How does a small protein grip a surface where oily and aromatic side chains lie among lysines and arginines? It has to cover the nonpolar parts while leaving the charged groups either a partner or access to water. That is the problem at this site on the acetyltransferase EpsM from Bacillaceae.

The target sequence, possibly a single domain of the enzyme: MSRKVMIIGHGGHSKVITDVIKSNPHLELAGYLDDKYDQIIYRNGLYYGPVLVASQFIKRLSVRLIIGIGNNEVRQKVAHKLNIPSEFYMTVAHRSAVISSSASIGSGTVVMANAVINADSQVGSHCIINTCAVVEHDNVLGDFVHISPNATLAGAVKINEGAHVGAGVTVIPGMEVGEWSVIGAGATVITNIPSQCTAVGVPAKMKVKEL

The starting design, a 94-residue minibinder: NEITDEEAKEYIEEIVEILKGQKEKTPEETVEEVKEVLEKMFKKAGVSPASMLKLLEALKKHAKLDIFQELLGIAGKKLEERGLTHVLAKFIAQ

Co-folded model of the target and the binder:
């Protein structure tokens, strides 16, 4: 029996999540919720509607949710606004993803094609572990984290809530990235990165953005 | 030619009786038996939106989840073919 999943958001990121759901024989796409729709529509086996009707779909159709919005702050705001209990969000993984049996993953996280999550790693809720990303052993990722395509986290790395690790970034063993920080694409992180900053380059260095 | 609301009620009652026996059968057997009744019901033109809503409520009330979701897919397709998808919207919005 496949589980019906409703995607919140119908933009570019949701297209990739659609492919993840279709890759998994235990999942079935129910449709999309996005505020560009002003009423509930059924077309060709899929439902569409405004985001606020998510709870009605849970109640009437027993769907589970995943938020298909790439921006971490926006994804968090949507989750908070809906105020839906975590048990109604579902983590989805592409069939080609390799996830250790000793790893844990929270609710509402997406694990994209060819991503790897290795032994004893803990991944939070509403995360994006993007295409070909590597989360090595003993990593700890907070909620609303985005590990971009082809990024590599070495062993025992900590990525705090809301952080965005850019495409092709390497984080060396044992480093910590602070909450809501952004690591620019291609950077190499060799020291801890504070909260709410942007770091770029090889080696990654903080950009001066705030007083 | 057209189905009356009383005829639709009779089909819905038949479907409910099949669902009351669902524990005596595989889910697939139950779905196929209900699908046959749905085919008869939808053979006629003019199934009213009110009767279709009663059908969806009866499915939700009486079917186990896996059976309900399969039957909702079948009924949803038939409703779409007849331009009655607003019934699905109403069912969800309740």
């Amino acid at each position: 029996m496949s589980r019906k999943v409703m995607i919140i958001g119908h933009g570019g990121h949701s297209k990739v999540i659609t492919d993840v759901i279709k890759s998994n024989p235990h999942l079935e796409l129910a449709g999309y919720l996005d505020d560009k729709y002003d009423q509930i529509i059924y077309r060709n086996g899929l439902y569409y509607g405004p985001v606020l009707v998510a709870s009605q779909f849970i109640k009437r159709l027993s769907v589970r949710l995943i938020i298909g919005i790439g921006n971490n702050e926006v994804r968090q705001k949507v989750a908070h606004k809906l105020n839906i209990p975590s048990e109604f969000y579902m983590t989805v993984a592409h069939r080609s993803a390799v996830i250790s049996s000793s790893a844990s993953i929270g609710s509402g996280t997406v694990v994209m094609a060819n991503a790897v999550i290795n032994a004893d790693s803990q991944v939070g809720s509403h995360c994006i572990i993007n295409t070909c990303a590597v989360v090595e052993h003993d990593n700890v990722l907070g909620d609303f984290v985005h590990i971009s395509p082809n990024a590599t986290l070495a062993g025992a790395v900590k990525i705090n809530e809301g952080a965005h690790v850019g495409a092709g970034v390497t984080v060396i063993p044992g480093m910590e990235v602070g909450e809501w920080s952004v690591i620019g694409a291609g950077a190499t992180v060799i020291t801890n990165i504070p909260s709410q900053c942007t770091a770029v380059g090889v080696p990654a260095k903080m950009k001066v953005k705030e007083l | 030619n057209e189905i009356t609301d009383e005829e639709a009620k009779e089909y819905i009652e038949e479907i409910v009786e099949i669902l009351k026996g669902q524990k005596e059968k595989t889910p697939e057997e139950t779905v196929e038996e209900v699908k046959e009744v749905l085919e008869k019901m939808f053979k006629k033109a003019g199934v009213s939106p009110a009767s279709m809503l009663k059908l969806l409520e009866a499915l939700k009330k009486h079917a186990k989840l896996d059976i309900f979701q399969e039957l909702l897919g079948i009924a949803g397709k038939k409703l779409e073919e007849r331009g009655l998808t607003h019934v699905l919207a109403k069912f969800i919005a309740q």

All structures and binding outcomes here are computed, and none has been tested by experiment.

The binder meets the target with helices 3, 4 and 5. Helix 3 lies by the target's K59 and R60, helix 4 reaches from its M1 past L61 to N44, and helix 5 covers its I40, Y42 and their neighbours. Each round makes substitutions in the working design, meaning the best binder so far.

What happens with E80L+I92Q, in helices 4 and 5? Predicted affinity decreases sharply. The binder's E80 originally rests against target Y42 and R43 and hydrogen-bonds to the N44 backbone, while its I92 sits among target I40, Y47, Q56, F57 and L61. The variant cannot be placed reliably, so its contacts are unknown. Leucine has no side-chain hydrogen bond to offer, and glutamine brings a polar amide to oily surroundings; either could be costly.

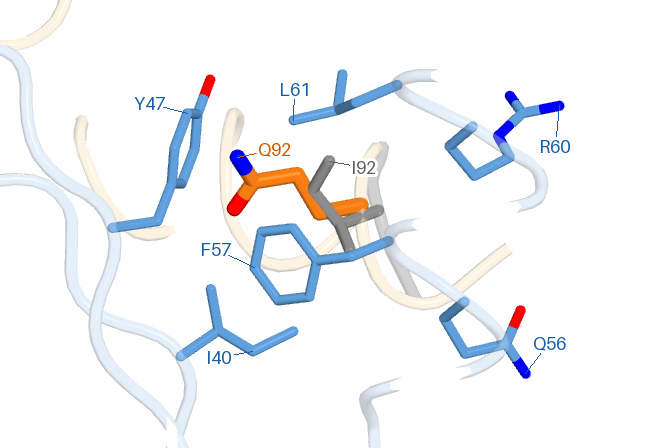
I92Q is laid onto the earlier pose beside target I40, Y47, F57 and L61, with the old side chain gray, the new one orange and target residues blue. Dashes in these pictures mark polar contacts in a single prediction; the text counts only contacts that most of the models share.

How does the binder fare with E80T+I92Y+Q94W? It is predicted to bind far more weakly, and no dependable complex emerges. Threonine may be too short to reach the target's N44 backbone, and tyrosine may be too large for the space that isoleucine fills. Tryptophan also adds bulk at the binder's tail, where Q94 only grazes target K59 and R60.

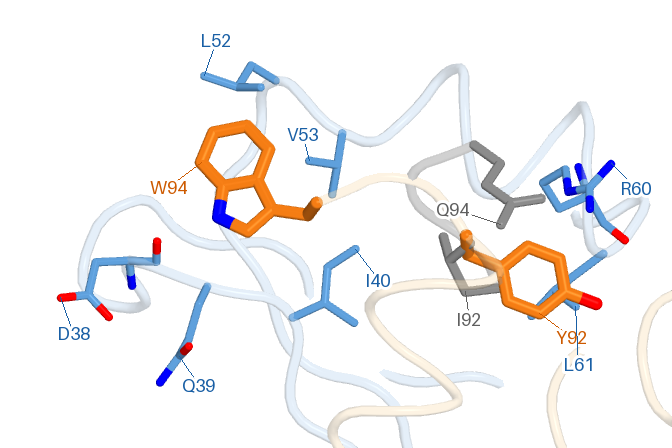
I92Y and Q94W are overlaid on the earlier pose near target I40, V53, R60 and L61.

What does K77I+T85Y do? The pair is predicted to diminish binding greatly. Both positions face target Y42, which the binder's K77 brushes from helix 4 and its T85 presses against from helix 5. The variant's placement is uncertain. Aromatic rings can stack, but a tyrosine in place of compact threonine may simply lack room.

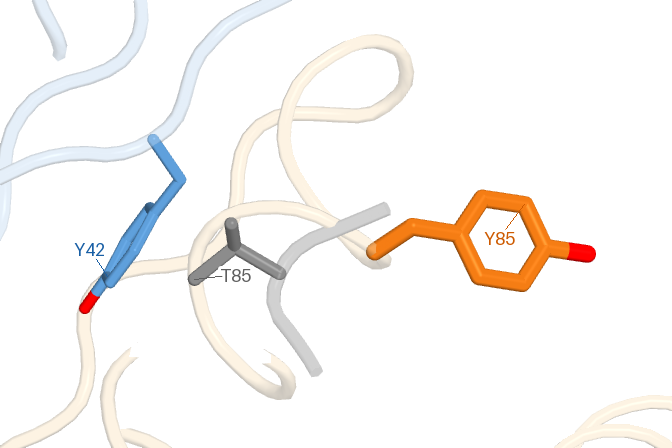
T85Y is superimposed on the earlier pose next to target Y42.

Where does L88F+I92H+A93V, all in helix 5, lead? It leads to much weaker predicted binding, with no trustworthy bound structure. In the working design, L88 leans on target Y42, I92 fills the nonpolar patch, and A93 skims target I40 and Q56. Histidine is flatter and more polar than isoleucine, a plausible mismatch, though the added bulk at the other positions could also matter.

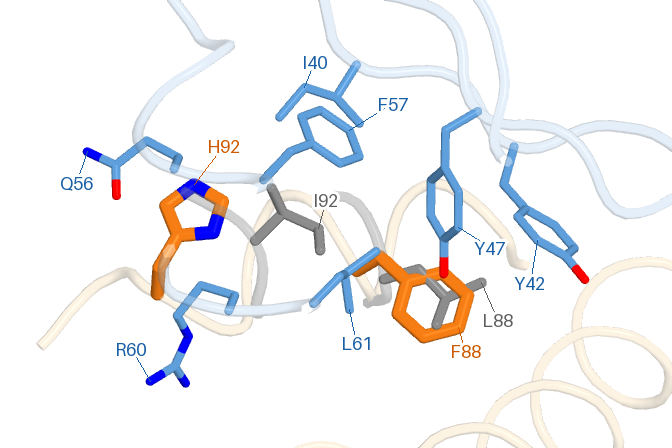
I92H and L88F are laid onto the earlier pose among target I40, Y42, Y47, F57 and L61.

What follows from D66E+A89P? Predicted affinity decreases. Binder residue 66 still touches target M1, and residue 89 still touches target I40. Elsewhere, the binder's P27 gains contact with target M1, while its E80 loses contact with target R43. Proline lacks the backbone hydrogen used in helical bonding, so it may distort helix 5 and shift the nearby interface.

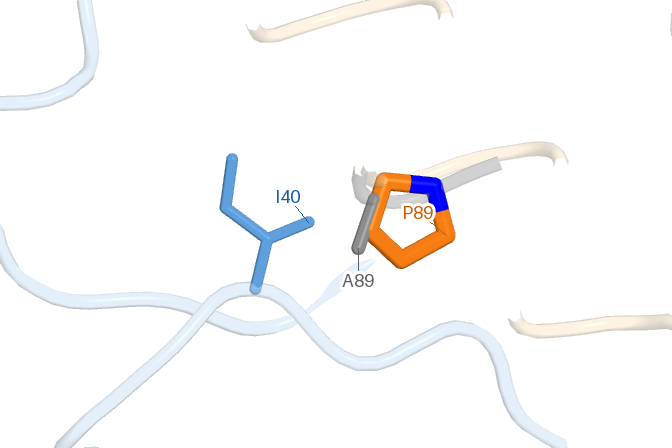
A89P is shown beside target I40.

How does D66W+F91Q affect the complex? The variant is predicted to bind much more weakly, and its position on the target is unresolved. Beforehand, the binder's D66 touches target M1, and its F91 lies against target R60 while hydrogen-bonding to it through the binder backbone. Glutamine could in principle keep that bond, so the missing ring is one suspect and the bulky tryptophan another.

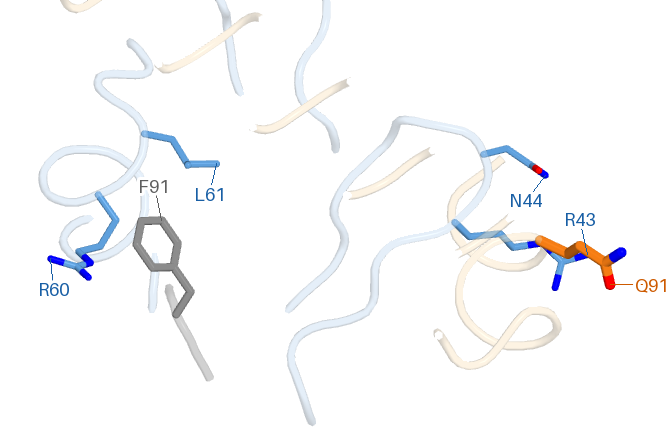
F91Q is overlaid on the earlier pose near target R43, N44, R60 and L61.

What comes of K60Y+A93L, in helices 3 and 5? The pair is predicted to boost binding, and this variant becomes the working design. Like the lysine before it, binder Y60 hydrogen-bonds to the backbone of target K59 and lies against target R60. Binder L93 now rests on target I40, which alanine hardly reaches. Removing a positive charge beside basic residues may help, as may covering more nonpolar surface, but the round does not separate the two.

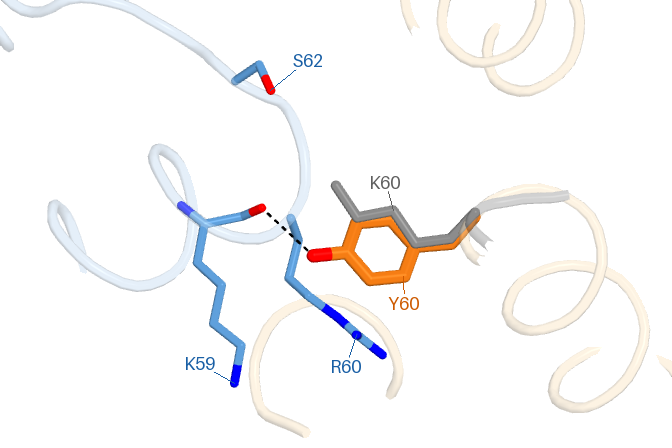
K60Y is shown with target K59, R60 and S62.

What if helix 4 takes L65N+D66L+L72W? Predicted affinity decreases steeply. Binder residue 65 largely lets go of target S62, while residue 66 stays on target M1. The new W72 keeps leucine's contact with target L61 and adds both packing and a hydrogen bond with target Y47. Hydrogen bonds also appear from binder Q69 to target K4 and from the binder's Q94 backbone to target R60. The loss of L65 or the strain of fitting tryptophan may outweigh these gains.

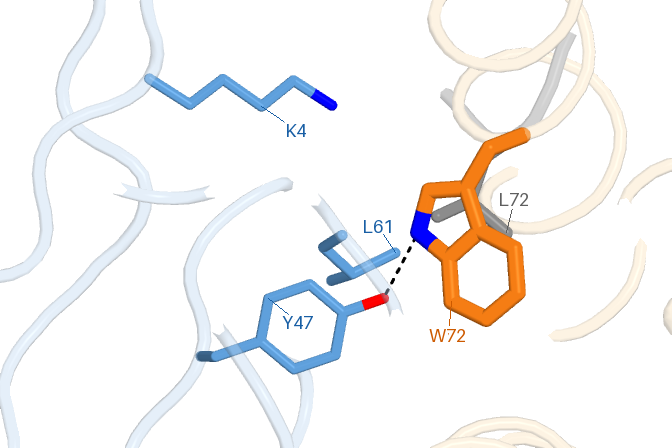
L72W is shown among target K4, Y47 and L61.

How does G73L+E80Y+Q94E compare with the working design? It is predicted to bind far more weakly. Binder residue 73 trades a glancing touch on target Y42 for equally faint ones on target K4 and E28, and binder E94 gains a backbone hydrogen bond to target R60. Tyrosine at binder position 80 keeps target Y42 but gives up R43 and the bond to N44, a likely part of the cost.

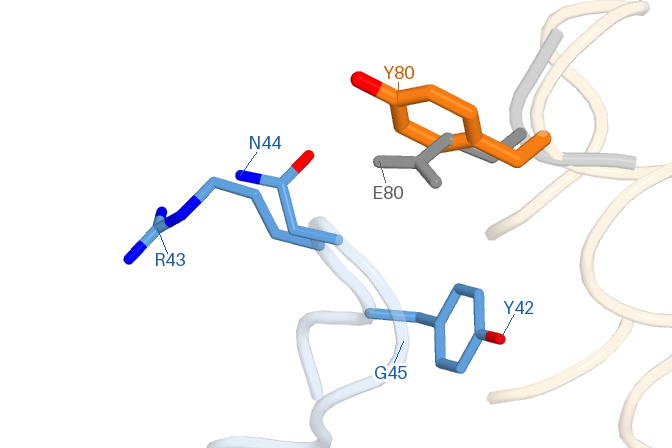
E80Y is shown beside target Y42, R43, N44 and G45.

What is the effect of E70F+F91M? It is predicted to diminish binding severely, leaving no credible docked arrangement. The binder's E70, in helix 4, has no lasting contact with the target, so phenylalanine there may just expose an oily ring. At binder position 91, flexible methionine may be a poor stand-in for a flat ring against target R60.

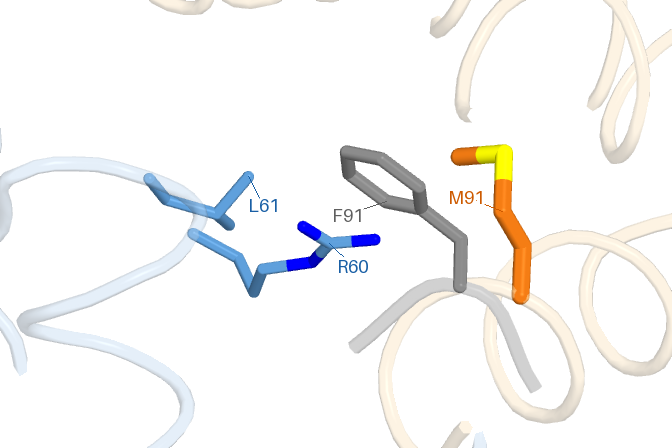
F91M is superimposed on the earlier pose by target R60 and L61.

What does I3L+L72F+K77R bring? Predicted affinity increases, and all three substitutions join K60Y+A93L in the working design. Binder residue 3, in a loop, still makes no steady contact, residue 72 still sits on target L61, and residue 77 still only brushes target Y42. Phenylalanine might fit more snugly, but the unchanged contacts do not explain the gain.

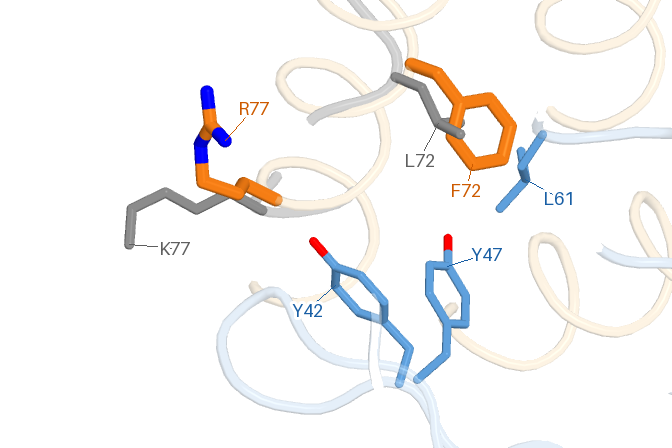
L72F and K77R are shown with target Y42, Y47 and L61.

How does this design respond to E80M+L93N? It is predicted to bind much more weakly. Binder M80 retains target Y42 but loses R43 and the N44 hydrogen bond, just as tyrosine does there. Binder N93 still meets target I40, now with a polar amide against a hydrocarbon. Each substitution plausibly mismatches its surroundings, one by removing a useful polar group and the other by adding an unhelpful one.

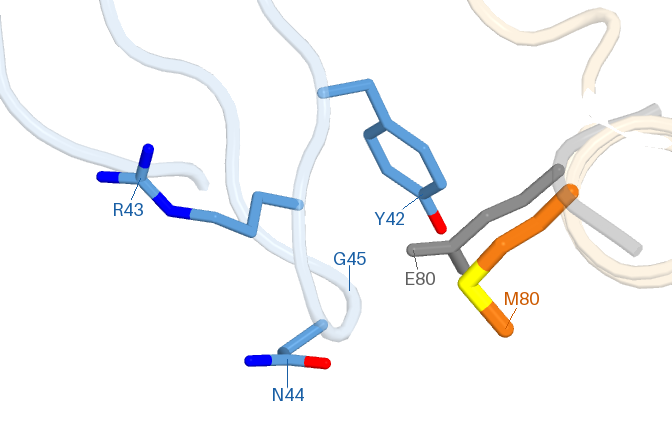
E80M is shown next to target Y42, R43, N44 and G45.

Which way does F68G+I92L move things? Predicted affinity decreases markedly. Glycine removes the contact of binder F68 with target L61 and may also loosen helix 4. Leucine at binder position 92 keeps most of isoleucine's neighbours, exchanging target Q56 for R60, and binder Q69 gains a hydrogen bond to the backbone of target S62. The lost ring is the more obvious explanation, although leucine's different branching may contribute.

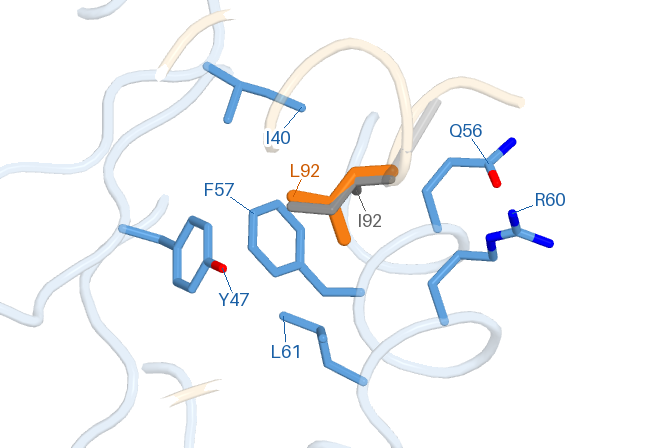
I92L is shown among target I40, Y47, Q56, F57, R60 and L61.

What happens when two phenylalanines become leucines in F68L+F91L? The binder is predicted to bind far more weakly and cannot be positioned with any certainty. The original rings lie against target L61 and R60, respectively. Since leucine is also oily, the result suggests that size or aromatic shape matters at one or both positions.

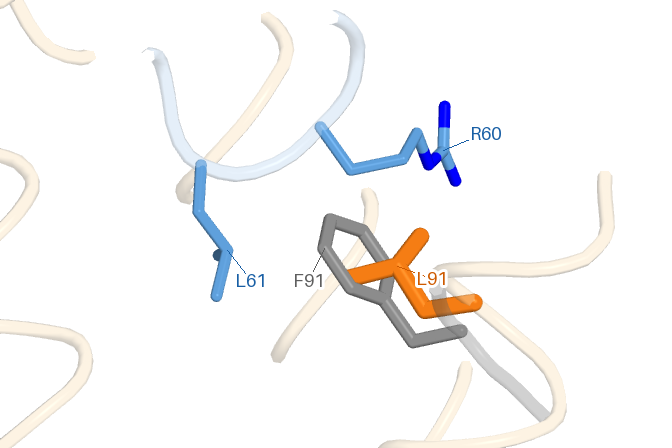
F91L is laid onto the earlier pose beside target R60 and L61.

How does E57Q+D66I+F91W turn out? The set is predicted to diminish binding greatly. In helix 3, binder E57 forms a salt bridge with target R60, which neutral glutamine only grazes. Binder I66 stays on target M1, and W91 preserves phenylalanine's contacts with target R60, which also gains a hydrogen bond from the binder's Q94 backbone. However, binder I92 loses target L61. The broken charge pair and crowding by tryptophan are both plausible causes.

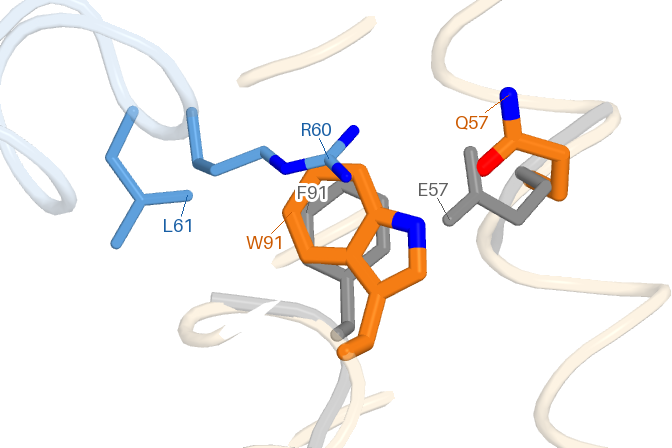
F91W and E57Q are shown with target R60 and L61.

What about K43E+L88I? This variant is predicted to bind more weakly. The charge reversal falls in binder helix 2, with no steady target contact before or after. Binder residue 88 keeps target Y42 and adds target Y47, which the binder's F72 now also reaches. These added contacts leave the decline unexplained.

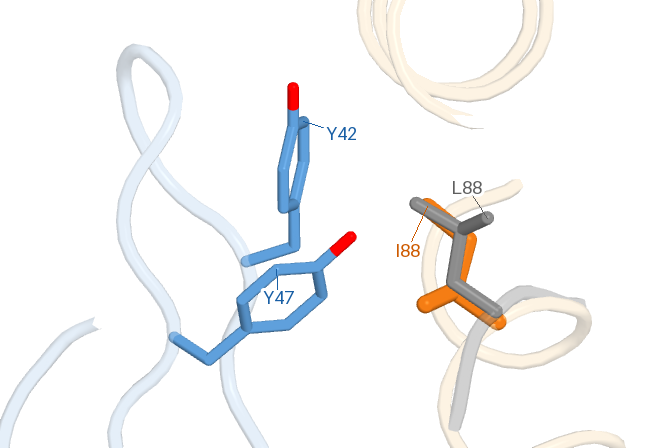
L88I is shown beside target Y42 and Y47.

What difference does T4S+F72L+G73S make? Predicted affinity stays about level, and the working design is kept. Binder loop residue 4 remains without a steady partner, residue 72 stays on target L61, and residue 73 still skims target Y42, although binder F68 loses its contact with target L61. That leucine can return to position 72 in this company cautions against crediting the earlier gain to phenylalanine alone.

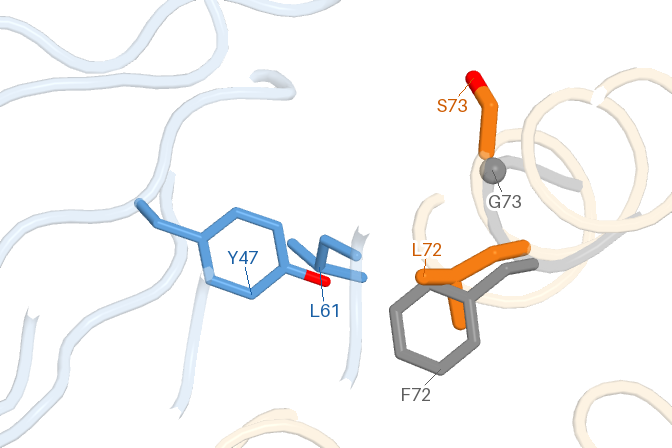
F72L and G73S are shown near target Y47 and L61.

The best design overall carries I3L+K60Y+L72F+K77R+A93L. It is predicted to bind far more tightly than the starting design, and its interface is modelled with confidence.

Its sequence: NELTDEEAKEYIEEIVEILKGQKEKTPEETVEEVKEVLEKMFKKAGVSPASMLKLLEALYKHAKLDIFQELFGIAGRKLEERGLTHVLAKFILQ

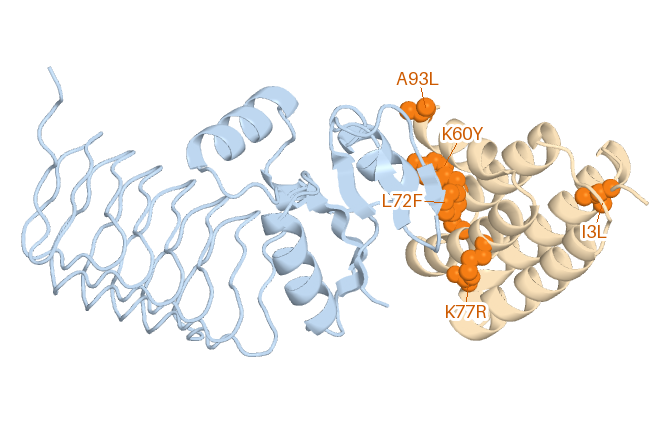
The whole final complex is shown with the target pale blue, the binder pale orange and the side chains that differ from the start as orange spheres.

What, then, does this target want? Because every round combines substitutions, the preferences of single positions are inferences. The predictions favor a closely fitted nonpolar centre: isoleucine at binder position 92 among target I40, Y47, F57 and L61, phenylalanine at 91 against target R60, and phenylalanine at 68 on target L61. Binder position 72 accepts phenylalanine or leucine, while binder T85 and L88 suit target Y42 and binder L65 covers target S62.

Around that centre, the predictions favor glutamate at binder position 57 to pair with target R60, and glutamate at 80 to reach the backbone of target N44. They also favor tyrosine over lysine at binder position 60, beside the target's basic residues, together with leucine at 93 on target I40.

They disfavor designs that put polar or ring-bearing residues at binder position 92, replace the phenylalanine at 68 or 91, remove either of those glutamates, or place proline at 89. Extra contacts alone are a poor guide, since several variants gain them and are still predicted to bind more weakly.